# Designing a minibinder for the strand edge of a universal stress protein

The surface this binder covers is the edge of a beta strand, together with a neighbouring hydrophobic patch bordered by a helix. It belongs to a universal stress protein from Carnobacterium. The 72-residue minibinder lays its first strand along that edge and its second helix across the patch.

Target sequence: MNLLVPMDMDETSKHALQEAIKLAKSFKELGKITILHVINREIAPDAVETTVDLESKLHEETNAYLTKVKHIVEKANLAVEIVALEGFAATKILDFEKKNPVDFIVIGHHNRKGLDRIVVGSVSKKIIHDAACPVIVVK

Starting binder: MRPPYTPEQRERNRRLLERQARRLGDPGAEPIYEVPGEPNVIVYPPRSEDPAERERARRLVLALMRHALGED

The predicted pose of the binder on its target:
């Protein structure tokens, strides 16, 4: 059972991860959670000149967060992989899903307080619309 | 602690699961907004036109639902 959890540093992706951990523990077969973070990059004409040091582009804050998340999954006795990619989030997530074994993509949503409506962002809408596997949306 | 389902509730839930899983194989299938035992989850069907991919997705979602009902 292979779960793909696209993550950024907000609460919606944390809820998605919590649900993914619960689901992975419930299946009898060994599961893996792949945490995928996409570094959003503005297109700059001079980006080539820097021979971009990907590690310096990953903020200390982002690295600390992903390390903390990795430990949370490991404490749950689950296999975990951290993947960091650079580019447009929906494109990189869907490309990863096409090239790797993914059984479910698990994503969060925004639930505005006082409203009983589910609001999904543009990235989530593209994933729901285009993914080849089922998509779990966590409320 | 959640009370166990009665035999009739289990059969009703089983029939619901089978109907929902069958529908995931159809073009234009609607999301599953209510997963028994998983109140915080919505399941969106795959967009693949490949019959093998859709059948795999049906099996995965059925396994999810059986687990949510305490059936493995």
């Amino acid at each position: 059972m292979n779960l793909l959890v696209p993550m950024d540093m907000d609460e919606t992706s944390k809820h998605a991860l919590q649900e993914a951990i619960k689901l992975a523990k419930s299946f009898k077969e060994l599961g893996k959670i792949t945490i995928l973070h996409v570094i959003n990059r503005e297109i700059a004409p001079d980006a080539v000149e820097t021979t971009v040091d990907l590690e310096s582009k990953l903020h200390e804050e982002t690295n600390a967060y992903l390390t903390k998340v990795k430990h949370i999954v490991e404490k749950a006795n689950l296999a975990v992989e951290i993947v960091a990619l650079e580019g447009f989030a929906a494109t990189k997530i869907l490309d990863f899903e096409k090239k790797n074994p993914v059984d479910f993509i698990v994503i969060g949503h925004h639930n505005r307080k006082g409203l009983d409506r589910i609001v999904v962002g543009s990235v989530s809408k593209k994933i729901i619309h285009d993914a080849a596997c089922p998509v779990i949306v966590v409320k | 602690m959640r009370p166990p389902y009665t035999p009739e509730q289990r059969e009703r839930n089983r029939r619901l699961l089978e109907r929902q899983a069958r529908r995931l194989g159809d073009p234009g299938a609607e999301p599953i907004y209510e997963v028994p035992g998983e109140p915080n989850v919505i399941v969106y069907p795959p967009r693949s036109e490949d019959p093998a991919e859709r059948e795999r997705a049906r099996r995965l979602v059925l396994a999810l639902m059986r687990h949510a009902l305490g059936e493995d």

All structures and binding effects described here are computed, not measured.

## 1. I42K

Problem: What does I42K do in the binder's strand?

Solution: Predicted affinity is about unchanged, so the starting design remains the current lead. Lys42 gives up isoleucine's packing against target Ile118 and Lys139 but keeps the backbone hydrogen bond to Val137. Strand pairing may matter more here than the side chain.

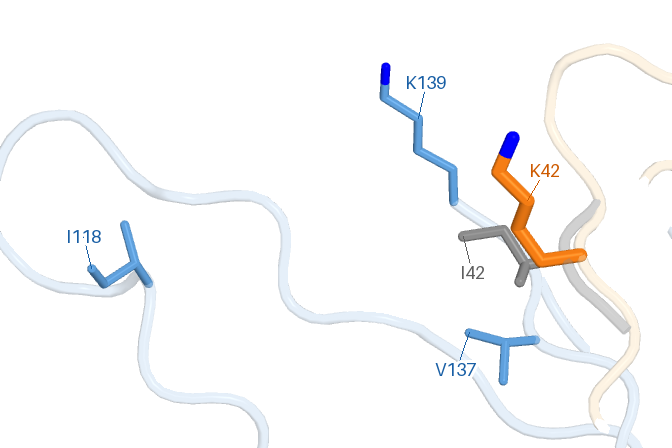
I42K beside target Ile118, Val137 and Lys139, with the old side chain gray, the new one orange and target residues blue. Dashes in these pictures mark polar contacts in a single prediction; the discussion ignores those that don't recur across predictions.

## 2. Y44H

Problem: Further along the strand, how does Y44H fare?

Solution: The predicted effect is neutral, and the substitution is not kept. Like tyrosine, histidine rests against target Ile128 and Val137 while its backbone pairs with Val135. The smaller ring appears to do the same job.

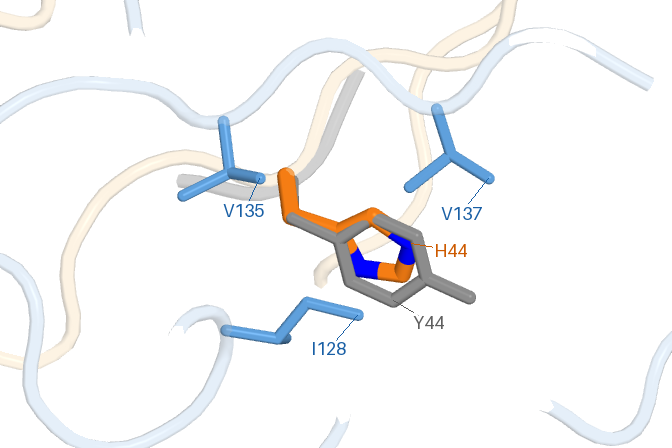
Y44H with target Ile128, Val135 and Val137.

## 3. Y44K/A57L

Problem: What happens when Y44K/A57L alters both strand and helix?

Solution: Predicted affinity decreases sharply. In the current lead, Tyr44 meets target Ile128 and Val137, and Ala57 sits against target Pro134. The variant cannot be placed reliably. A charge near hydrophobic residues or crowding by leucine could be responsible.

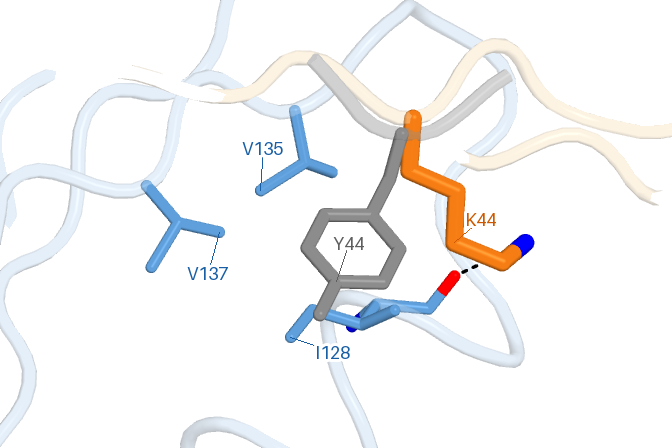
Y44K with target Ile128, Val135 and Val137.

## 4. V41R

Problem: How does the strand respond to V41R?

Solution: Predicted binding holds level, and the current lead stays. Val41 touches target Glu19 and Ile136. Arginine forms a salt bridge with that glutamate and packs against target Leu23 and Ile136. The cost of stripping water from the charges may offset their attraction.

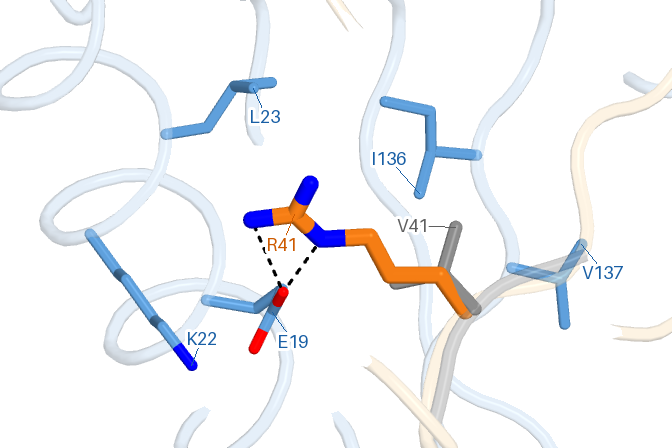
V41R among target Glu19, Lys22, Leu23, Ile136 and Val137.

## 5. Y44Q/L64P

Problem: What follows from Y44Q/L64P, in the strand and second helix?

Solution: The result is a large predicted loss, with no trustworthy bound structure. Tyr44's ring is gone, as is the Leu64 side chain that meets target Phe27 and Phe104. Proline tends to disrupt helices, making it a plausible cause, but neither substitution is tested alone.

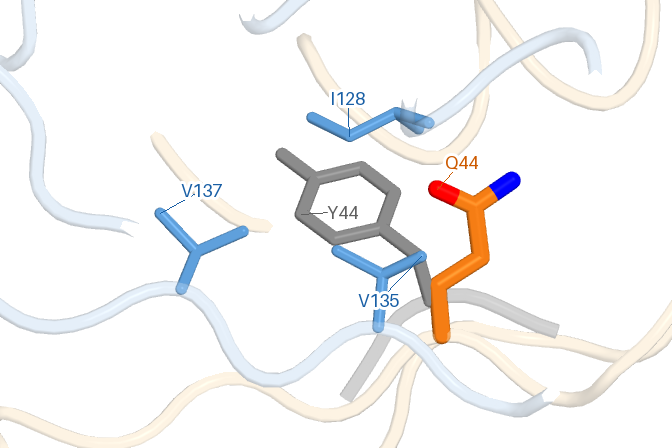
Y44Q with target Ile128, Val135 and Val137.

## 6. V43W/R47Y

Problem: What do the two aromatic side chains of V43W/R47Y do?

Solution: They are predicted to diminish binding greatly. In the current lead, strand residue Val43 only grazes target Pro134 and Val135, while loop residue Arg47 contacts target His129, Asp130 and Ala131. Tryptophan may be too bulky, but the variant's placement is too uncertain to tell.

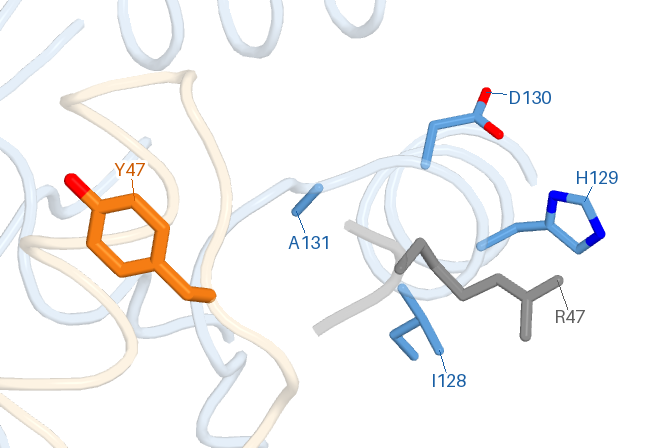
R47Y, laid onto the earlier design's pose, near target Ile128, His129, Asp130 and Ala131.

## 7. H67A

Problem: What is the effect of H67A in the second helix?

Solution: Predicted affinity increases, and this design becomes the current lead. His67 touches target Ser26 and hydrogen-bonds to its backbone. Alanine loses that bond but packs against both Ser26 and Phe27, suggesting that a small side chain lets the helix settle against the patch. Elsewhere, binder Arg56 gains a hydrogen bond to target Val102, while binder Arg47 and Ser48 lose some contacts.

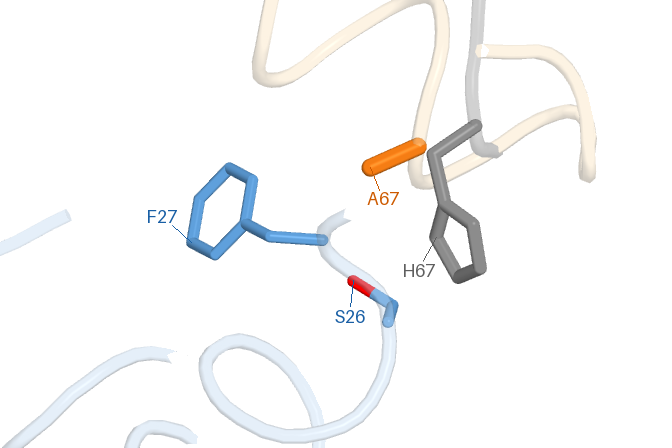
H67A beside target Ser26 and Phe27.

## 8. L64V/A67T

Problem: How does the same helix take L64V/A67T?

Solution: The predicted effect is strongly negative. Leu64 reaches target Leu23, Phe27, Phe104 and Ile136, whereas valine retains only Leu23 and Phe104. Thr67 also loses target Phe27. Both new residues branch next to the backbone, which helices generally disfavor, so thinner packing and a less stable helix may both contribute.

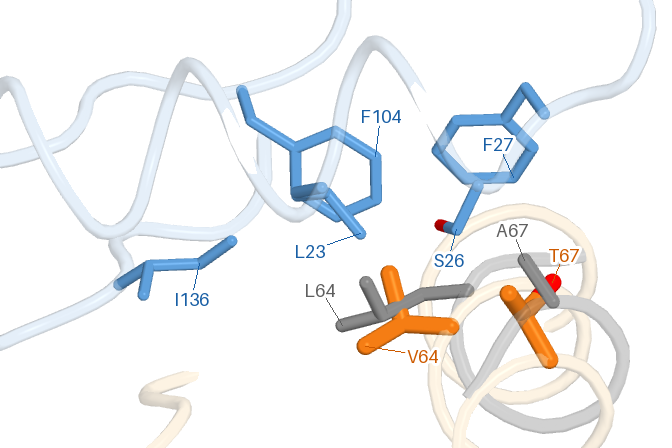
L64V/A67T with target Leu23, Ser26, Phe27, Phe104 and Ile136.

## 9. Y44M/L60A

Problem: What comes of Y44M/L60A, in the strand and helix respectively?

Solution: The pair brings a predicted gain and is carried forward. Met44 preserves tyrosine's contacts with target Ile128, Val135 and Val137. Ala60 keeps target Phe104 but gives up Met1, Asp103 and Pro134. Flexible methionine may fit the hydrophobic strand surface, or alanine may ease crowding; their contributions cannot be separated.

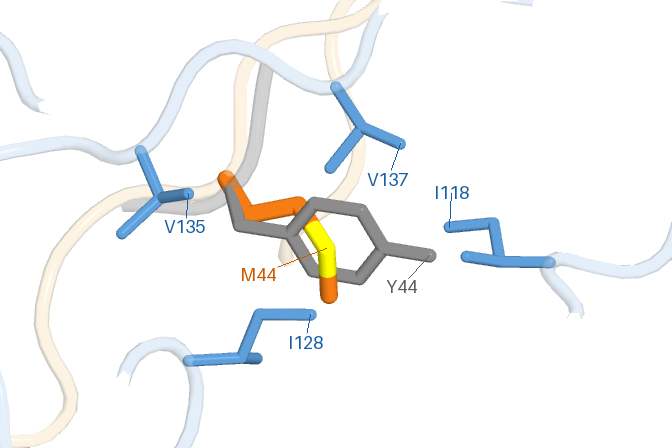
Y44M with target Ile118, Ile128, Val135 and Val137.

## 10. M44L/P46T

Problem: What does M44L/P46T do to the strand and following loop?

Solution: Predicted affinity decreases. Leu44 keeps methionine's contacts. Thr46 trades proline's packing against target Ala132 and Pro134 for hydrogen bonds to the backbone of Ala131 and Ala132. Binder Glu38 also loses its salt bridge to target Lys22. The new bonds may not repay the lost packing and rigidity, though leucine could share the blame.

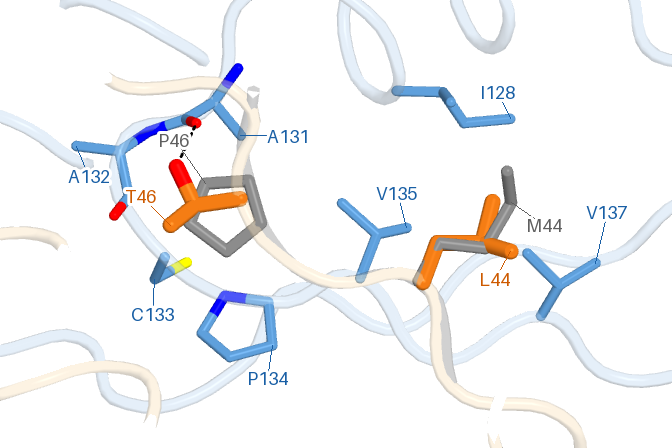
M44L/P46T with target Ile128, Ala131 through Val135, and Val137.

## 11. E53I

Problem: How does E53I in the second helix affect binding?

Solution: It gives a predicted loss. Glu53 hardly reaches target Ala132, while isoleucine packs against it. That added contact does not explain the outcome.

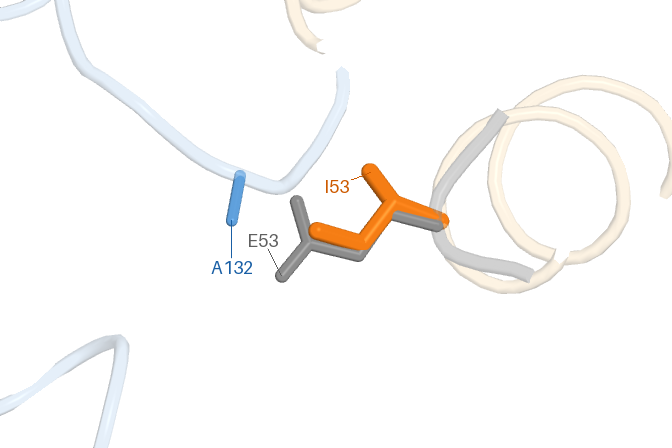
E53I beside target Ala132.

## 12. M44E

Problem: What happens when M44E puts an acid on the strand?

Solution: The substitution is predicted to diminish binding. Glu44 keeps the backbone pairing and the contact with target Ile128, but packs against Val135 in place of Val137. Binder Ile42 also loses packing with target Val137, and binder Leu64 with target Ile136. In this setting, a charge probably suits the nonpolar surface less well than methionine.

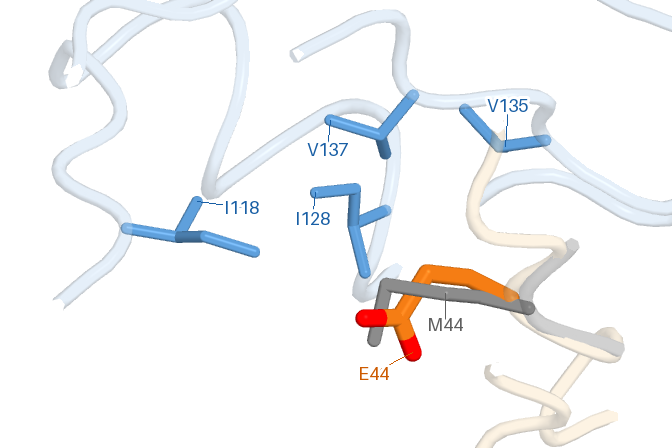
M44E with target Ile118, Ile128, Val135 and Val137.

## 13. M44E/P45M

Problem: How do the adjacent substitutions M44E/P45M behave together?

Solution: They are predicted to boost binding, and both enter the current lead. Glu44 holds target Ile128 and pairs with Val135 but loses Val137. Met45, like proline, only brushes target Pro134. Comparison with design 12 credits P45M, at least alongside Glu44. The direct contacts do not explain why; removing proline might relax the strand.

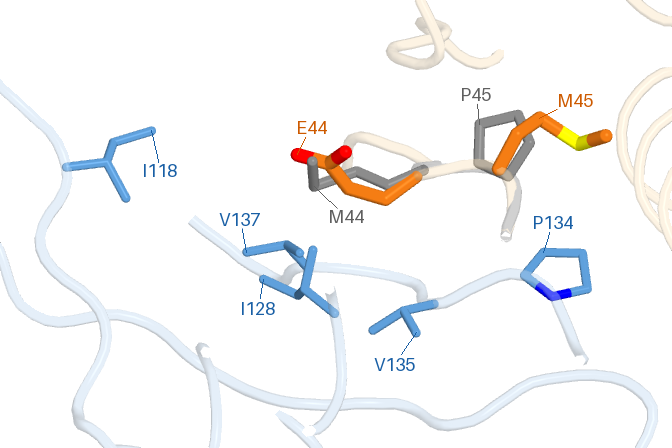
M44E/P45M with target Ile118, Ile128, Pro134, Val135 and Val137.

## 14. E38G

Problem: What does E38G do in the loop before the strand?

Solution: The predicted effect is negative. Glu38 forms a salt bridge with target Lys22 and touches Leu23, while glycine makes no lasting contact. Those interactions seem to outweigh repulsion from nearby target Glu19, and glycine may also loosen the loop.

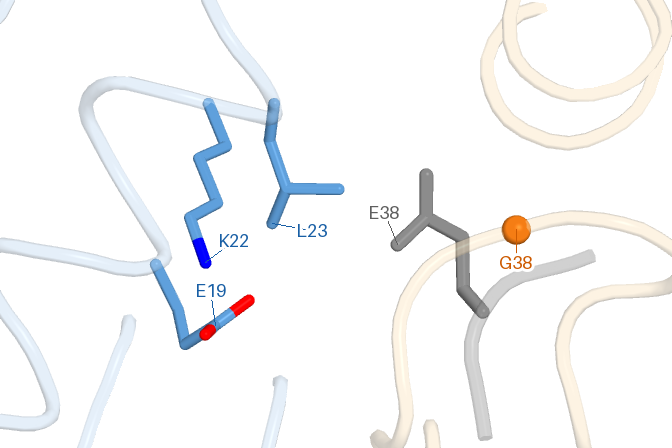
E38G near target Glu19, Lys22 and Leu23.

## 15. R47Y/A67Y

Problem: What results from R47Y/A67Y, with tyrosines in loop and helix?

Solution: Predicted affinity decreases. Tyr47 touches target His129, as arginine does. Tyr67 keeps target Phe27 but exchanges Ser26 for Met1. A preference for a small residue at binder position 67 would fit designs 7 and 8, although R47Y may contribute.

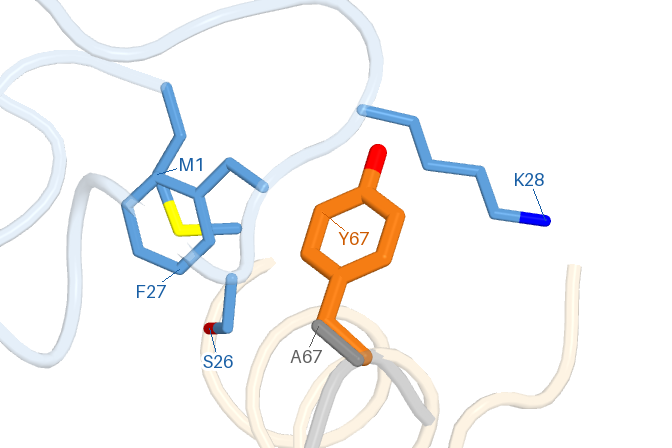
A67Y with target Met1, Ser26, Phe27 and Lys28.

## 16. E44Y/D72Q

Problem: How does E44Y/D72Q, in the strand and at the C terminus, compare?

Solution: Predicted affinity barely moves, so the current lead stays. Tyr44 regains target Val137. Where Asp72 only skims the target, Gln72 hydrogen-bonds to the backbone of target Ser26 and Lys28 and packs against Phe27 and Lys28. The extra contacts leave the flat result unexplained.

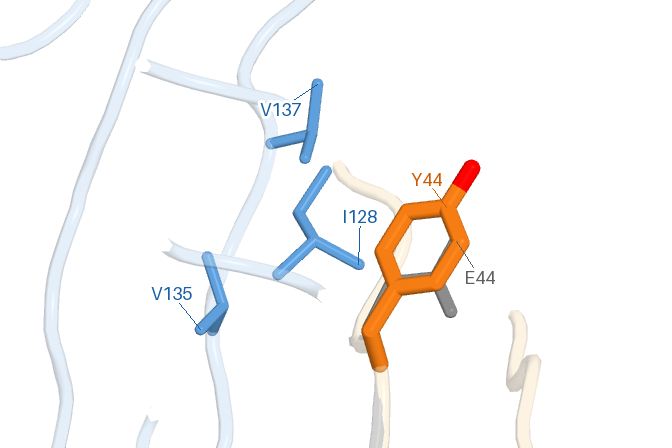
E44Y with target Ile128, Val135 and Val137.

## What this target wants

The best overall is design 13, which carries Y44E/P45M/L60A/H67A and shows a large predicted gain over the start.

Final binder: MRPPYTPEQRERNRRLLERQARRLGDPGAEPIYEVPGEPNVIVEMPRSEDPAERERARRAVLALMRAALGED

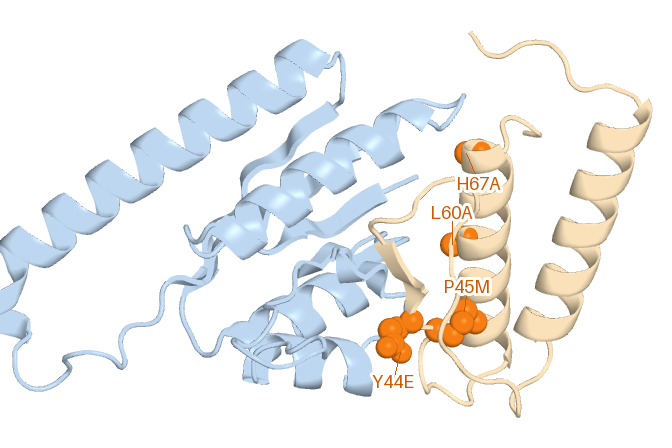
The final complex, with the target pale blue, the binder pale orange and side chains that differ from the start as orange spheres.

The predictions favor backbone pairing along the target's strand edge, with binder Asn40, Ile42 and Glu44 bonded to target Lys139, Val137 and Val135. Side chains on the binder strand have some latitude: position 41 accepts valine or arginine, and 42 isoleucine or lysine. Position 44 accommodates tyrosine, histidine or methionine against target Ile128, while glutamate is favored only alongside binder Met45.

On the binder helix, the preferred arrangement is leucine at 64, reaching target Phe27, Phe104 and Ile136, surrounded by compact nonpolar residues: Ala57, Ala60, Val61 and Ala67. In the loops, the predictions favor an acid at 38 facing target Lys22 and, less certainly, proline at 46.

They argue against glycine at binder position 38 and isoleucine at 53. Paired substitutions also cast doubt on proline or valine at 64 and on bulkier residues at 43, 57 and 67. Added contacts alone are a poor guide to predicted affinity on this surface.